The binder covers a mostly helical surface of an Enterococcus peroxiredoxin, where valine, leucine and proline side chains lie among serines and asparagines, with lysines and an arginine to one side. The structures and binding effects described here all come from computation, not experiment.

The target sequence is: MEKLTINVKETSHTLPIENGSWILKREEGYSPVQMLVAAVASCGGYVYASVLQNSNIPHEIEKIEVNYLRDEKRKTNPVSAIDLVIHAKIDTAFHEKAERCVKLISPNCPVIQSIDPQIVVTESVLFI

The starting minibinder, 63 residues long, is: MGMSVEELLEELEELADENPGNRQVYIFFSIAVAAAEHEDEDDAREEAEELLDKAREEIEESS

This is the structural model for those sequences.
């Protein structure tokens, strides 16, 4: 069993890291909902890079932009959709293959596989 | 090796099923399946052979 500790401070929760802490509060850091979305985006990005590497596609992942929606019709306003756009430098010769590789992200991403399957997750690559 | 694409995919799938905690092996299988669907037979077979070798090496290093 692996363990994480969340410290409870007077005005915020924090996740300690080696040299500081992650503040789990909107305005000062990121809210818990934003952390869930960020975990999906980062996991998707790591999986995409691994897929490209093992498909022999030279690449450089520059950033991942992620957008999300919350269901305003449910009392708790849960996340309903997450959209990942991975910005990558990839030679034009590999664009078709790299686009096909996007479909391999979700099946191989433990974070995406761990969230409610009713959440619509979409992925795409933007070649820069 | 004289294995067909289909035989290579079957072996990769078996390795993935036998090693469920090893996500890299499943990634290798996923890539090989995609290659078989979109590339010509010779290219798909060559890629599947490389991925099978990587899968075996990964399993050895993880044990």
């Amino acid at each position: 069993m692996e363990k994480l500790t969340i410290n409870v401070k007077e005005t915020s929760h924090t996740l300690p890291i080696e040299n500081g802490s992650w503040i789990l509060k909107r305005e000062e850091g990121y809210s818990p909902v934003q952390m869930l979305v960020a975990a999906v985006a980062s996991c998707g990005g790591y999986v995409y890079a691994s897929v490209l590497q093992n498909s022999n596609i030279p690449h450089e992942i520059e950033k991942i932009e992620v957008n999300y929606l919350r269901d305003e019709k449910r009392k708790t306003n849960p996340v309903s959709a997450i959209d990942l756009v991975i910005h990558a430098k990839i030679d034009t010769a590999f664009h078709e293959k790299a686009e096909r590789c996007v479909k391999l992200i979700s099946p191989n991403c433990p974070v995406i596989q761990s969230i409610d399957p009713q959440i619509v997750v979409t992925e795409s690559v933007l070649f820069i | 090796m004289g294995m067909s694409v289909e035989e290579l995919l079957e072996e990769l799938e078996e390795l993935a099923d036998e090693n469920p905690g090893n996500r890299q092996v499943y990634i290798f299988f996923s890539i090989a399946v995609a290659a078989a669907e979109h590339e010509d037979e010779d290219d798909a077979r060559e890629e599947a052979e490389e991925l099978l070798d990587k899968a075996r090496e990964e399993i050895e290093e993880s044990s």

The binder's second helix supplies most of the contacts, with the rest coming from the following loop and the third helix. Each mutant is made from, and compared with, the best design so far, called the template.

The first mutant combines Y26W, E39D and K54Y. In the template, Tyr26 rests on target Asn108, Glu39 forms salt bridges with target Lys97 and Arg100, and Lys54 hydrogen-bonds to target Asn54. Predicted binding is much weaker. The mutant has no reliable binding pose, so its contacts cannot be read, and the loss cannot be assigned to any one mutation.

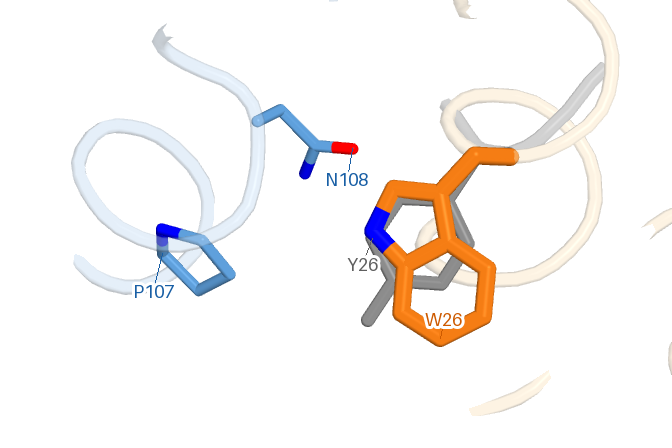
Y26W is shown beside target Pro107 and Asn108, with the old side chain in gray, the new one in orange and target residues in blue. Throughout, dashed lines are the polar contacts of just the one model drawn; the text goes by what most predictions agree on, which may be fewer bonds.

F28N and E47P replace a ring that lies against target Asn54 and a glutamate that pairs with target Lys97. This mutant is predicted to bind far more weakly, and its placement is uncertain. Asparagine offers less packing surface, while proline lacks the backbone NH that a helix needs; either could be responsible.

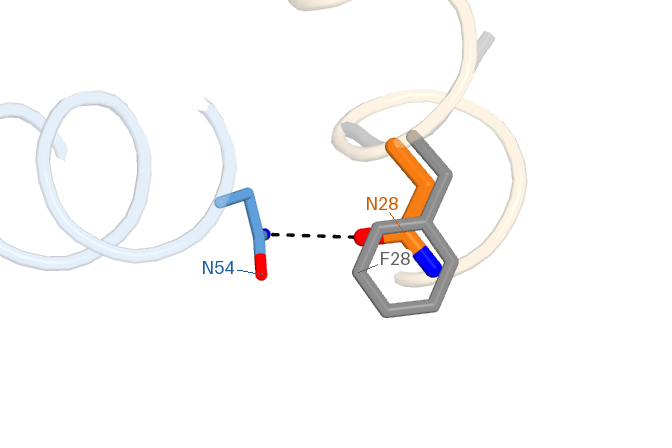
F28N is shown with target Asn54.

Q24D alters a hydrogen-bond partner of target Ser50, and E47D shortens the partner of target Lys97. Predicted binding is about the same, and the template stays. Asp24 makes no lasting contact, Asp47 only grazes Lys97, and binder Arg23 loses its hydrogen bond to the backbone of target Asn108. These polar links appear to contribute little here.

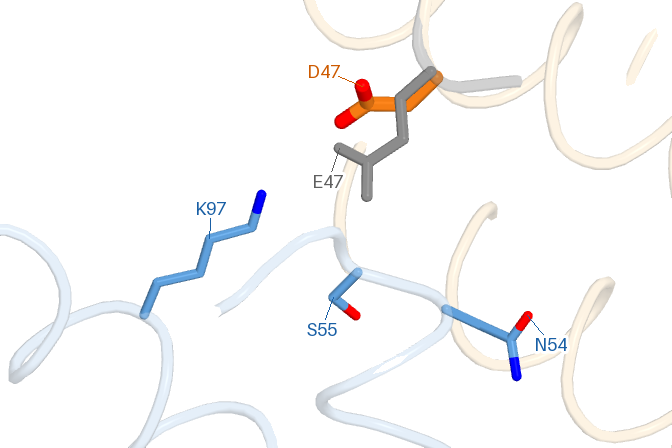
E47D is shown with target Asn54, Ser55 and Lys97.

E49Q removes the charge from a third-helix residue that has no steady contact with the target. Predicted binding is essentially unchanged. Gln49 also stays clear of the target, which probably explains the indifference.

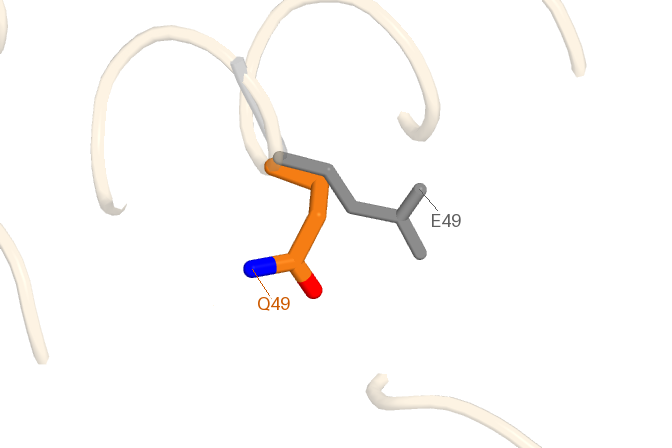
E49Q is shown with no target residue near enough to draw.

I31S, paired with E39D, changes the isoleucine that packs against target Val51 and Asn54, along with the loop's link to target Lys97 and Arg100. Predicted binding is far weaker. No dependable pose emerges, but small, polar serine would plausibly leave the hydrophobic Val51 poorly covered.

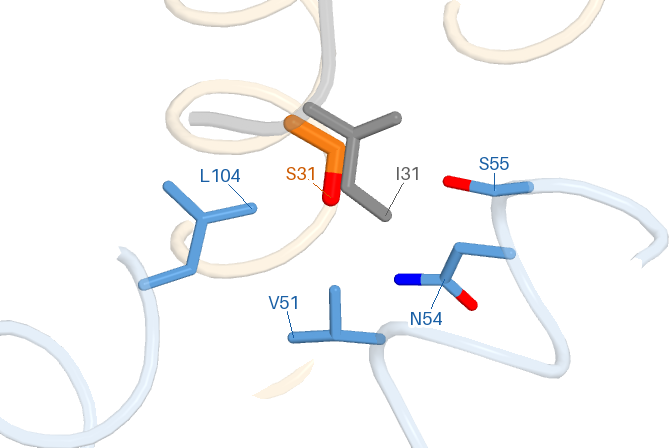
I31S is shown with target Val51, Asn54, Ser55 and Leu104.

The next mutant carries I31Q, H38W and E47D, at positions that touch target Val51 and Asn54, Arg100, and Lys97, respectively. It is predicted to bind more weakly and has no clear pose. Since E47D was tolerated in an earlier pair, suspicion falls on the polar amide at 31 or the bulky ring at 38.

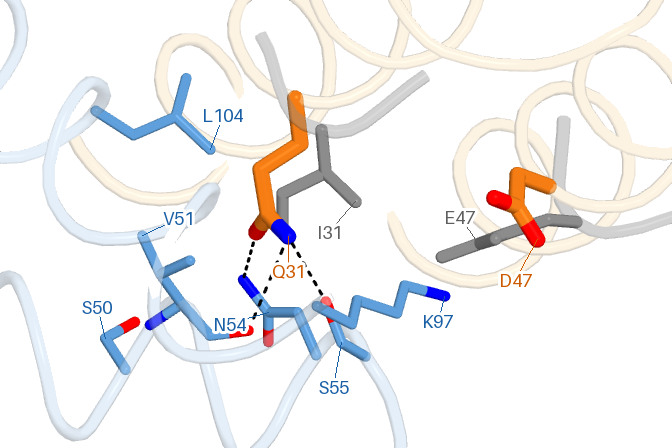
I31Q and E47D are shown with target Ser50, Val51, Asn54, Ser55, Lys97 and Leu104.

I27Y and I31F put aromatic rings in place of the isoleucines on target Asn108 and on Val51 and Asn54, while K54A removes a hydrogen-bond donor to target Asn54. Predicted binding is much weaker, with no trustworthy pose. The rings may be too large for these sites, although the missing lysine could also matter.

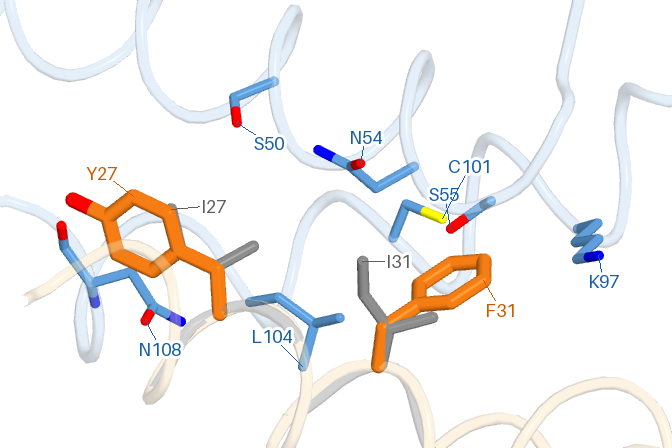
I31F and I27Y, laid onto the template's pose, are shown with target residues including Ser50, Asn54, Leu104 and Asn108.

I31T changes the residue over target Val51, and E50N and K54Q change the hydrogen-bond partners of target Asn56 and Asn54. The mutant is predicted to bind much more weakly, again without a settled pose. Threonine keeps isoleucine's branching but is smaller and more polar. Four different replacements of Ile31 have now accompanied a loss, though none was made alone.

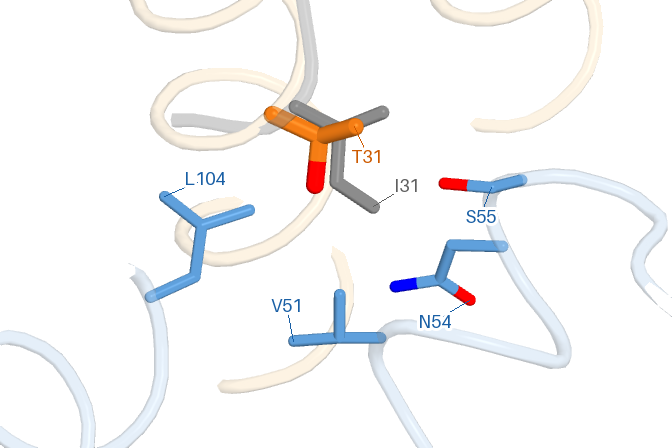
I31T is shown with target Val51, Asn54, Ser55 and Leu104.

R23L, Y26W and E50R come together. Binder Arg23 lies on target Pro110 and bonds to the Asn108 backbone, Tyr26 packs against that same asparagine, and Glu50 bonds to target Asn56. Predicted binding is weaker, and the pose is too uncertain to say why. Tryptophan at 26 recurs from the first mutant, which suggests, without proving, that it fits poorly.

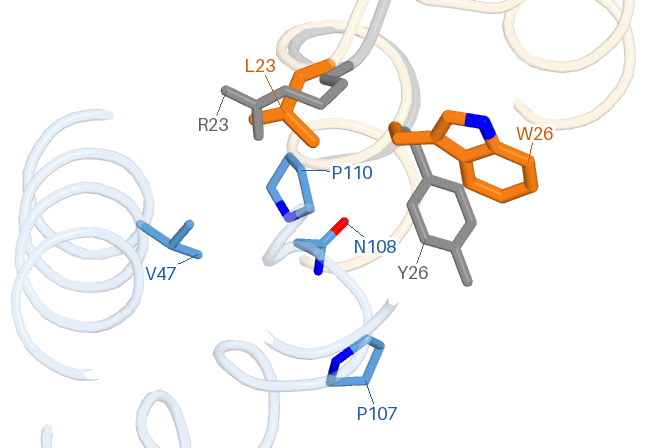
R23L and Y26W are shown with target Val47, Pro107, Asn108 and Pro110.

A34E lengthens a small residue resting on target Leu104, and E39D shortens the partner of target Lys97 and Arg100. This mutant is predicted to bind more tightly and becomes the template. Glu34 packs against Leu104 and Arg100 and forms a salt bridge with the arginine. Asp39 keeps both of its predecessor's bridges, and binder Glu37 gains one with target Lys103. The added pairing of acids with this basic patch probably helps, though the two mutations cannot be separated. E39D, present in two earlier losses, is evidently acceptable in this setting.

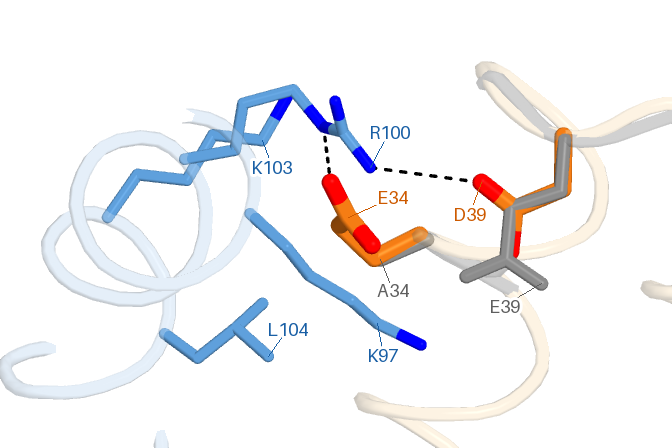
A34E and E39D are shown with target Lys97, Arg100, Lys103 and Leu104.

R23Q replaces an arginine that, in the new template, simply packs on target Pro110. Predicted binding is little changed, so Arg23 stays. Gln23 hydrogen-bonds to the backbone of target Asn108, while the bridge from binder Glu37 to target Lys103 disappears. Gains and losses may roughly cancel.

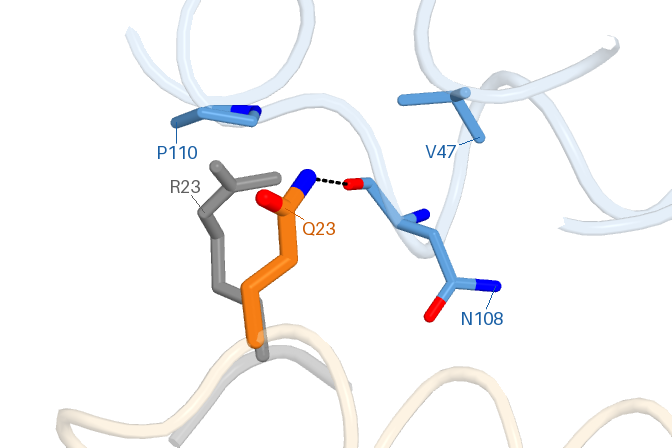
R23Q is shown with target Val47, Asn108 and Pro110.

R23T puts a short, branched residue at the same site over target Pro110. Here predicted binding is weaker. Thr23 makes no steady contact, binder Ile27 loses its backbone hydrogen bond to target Asn108, and the Glu37 bridge is again absent. Because glutamine was tolerated, reach seems to matter more than charge at this position.

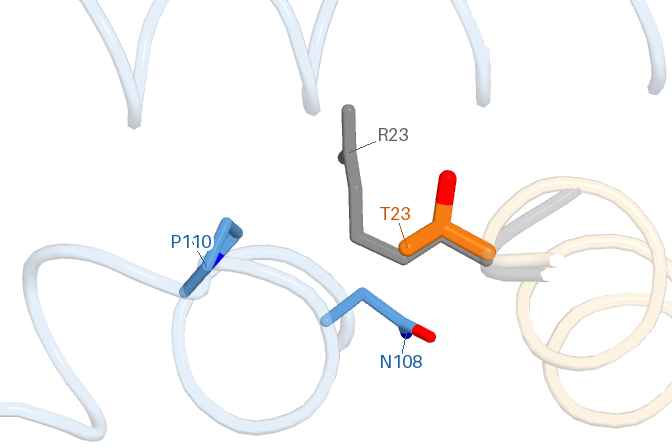
R23T is shown with target Asn108 and Pro110.

F28W and K54R enlarge two residues that touch target Asn54, and E34Q neutralizes the glutamate lying on target Arg100 and Leu104. The mutant is predicted to bind far more weakly and cannot be placed with confidence. Glutamine cannot form the salt bridge with Arg100, but crowding around Asn54 is also a possible cause.

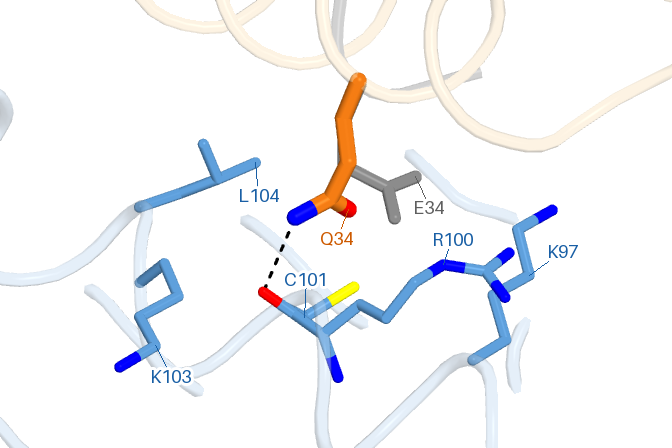
E34Q is shown with target Lys97, Arg100, Cys101, Lys103 and Leu104.

E47M exchanges a salt-bridge partner of target Lys97 for an uncharged, flexible side chain. Predicted binding is stronger, and Met47 is carried into the template. The methionine packs against target Ser55. This packing appears to be worth more than the ion pair, perhaps because binder Asp39 already serves Lys97. That reading agrees with the earlier tolerance of Asp47, which scarcely reached the lysine.

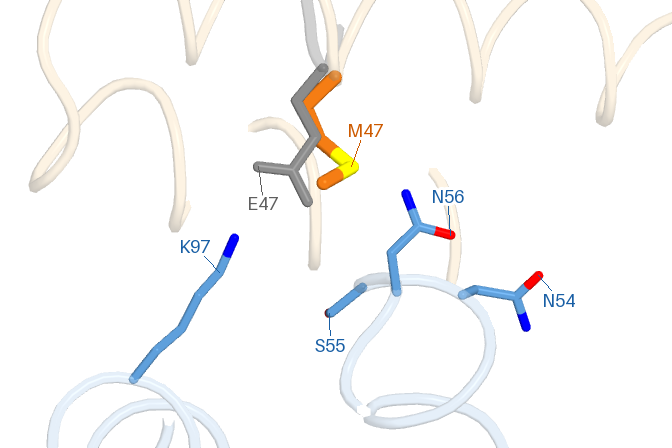
E47M is shown with target Asn54, Ser55, Asn56 and Lys97.

L51N changes a third-helix leucine that only brushes target Asn54. The mutant is predicted to bind more weakly, even though Asn51 gains a hydrogen bond to that residue's backbone. The contacts do not explain the loss. Leucine may support the binder's own fold, as it favors helices and hydrophobic packing more than asparagine does.

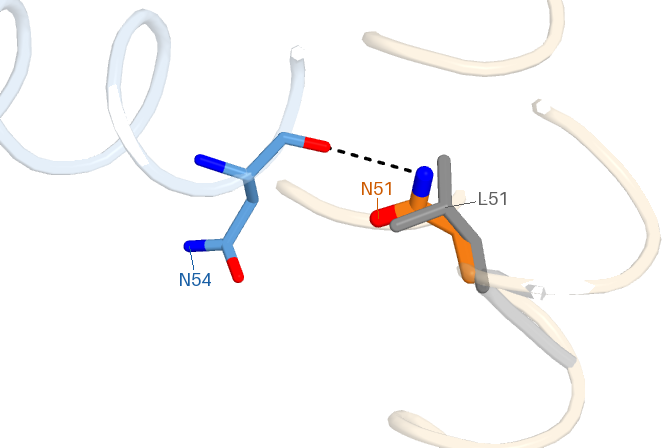
L51N is shown with target Asn54.

E13K, Y26F and H38G alter a first-helix residue away from the interface, the tyrosine on target Asn108 and the histidine on target Arg100. This mutant is predicted to bind more tightly, and all three mutations enter the template. Phe26 now packs against target Pro107 as well as Asn108, Gly38 hardly meets Arg100, and Lys13 makes no steady contact. An aromatic ring suits proline's nonpolar face, and glycine may leave room around the arginine, but no mutation can be credited individually.

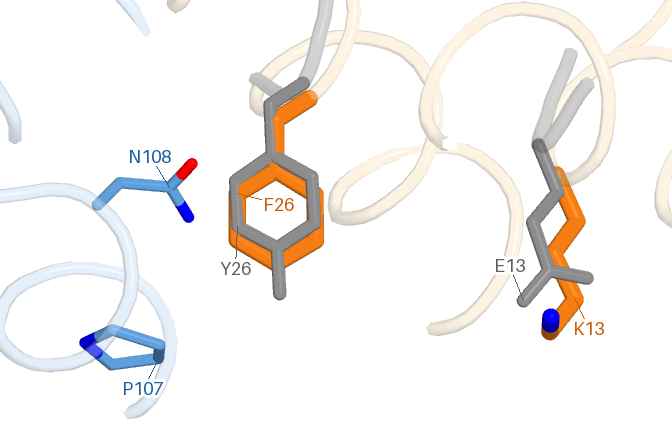
Y26F and E13K are shown with target Pro107 and Asn108.

G38A and L51F enlarge two residues that just skim target Arg100 and Asn54, respectively. Predicted binding is much weaker. Both new side chains pack against those partners, and binder Arg23 regains its bond to the target Asn108 backbone. However, binder Gln24 loses target Ser50, and both Ile31 and Met47 lose target Ser55. The added bulk may shift the binder out of a better fit.

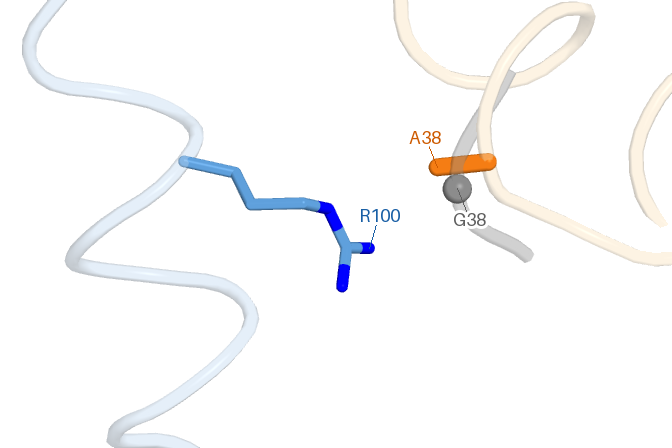
G38A is shown with target Arg100.

The best design overall carries E13K, Y26F, A34E, H38G, E39D and E47M. It is predicted to bind much more tightly than the starting design, with a confidently modelled interface.

Its sequence is: MGMSVEELLEELKELADENPGNRQVFIFFSIAVEAAEGDDEDDAREMAEELLDKAREEIEESS

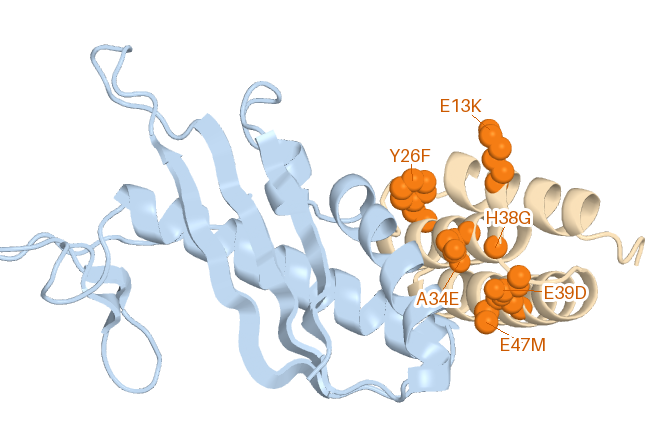
The final complex is shown with the target in pale blue, the binder in pale orange and the side chains that differ from the start as orange spheres.

For this target, the predictions favor a helix with closely fitted packing residues: isoleucine at binder position 31 against target Val51, Asn54 and Ser55, isoleucine at 27 against Asn108, and phenylalanines at 26 and 28 against Pro107 and Asn54. They favor acids at binder positions 34, 37 and 39, facing target Lys97, Arg100 and Lys103. Binder position 47 does best with methionine on target Ser55, and position 23 needs a long side chain such as arginine or glutamine. Binder Ser30, Glu50 and Lys54 retain hydrogen bonds to target Asn108, Asn56 and Asn54, although their separate worth is untested.

The clearest things to avoid are a short residue such as threonine at binder position 23 and asparagine in place of Leu51. Combined mutants also argue, less directly, against replacing Ile31 or Lys54, placing tryptophan at 26 or proline in a helix, and adding bulk at 38 and 51. On this surface, a new contact does not by itself mean stronger predicted binding.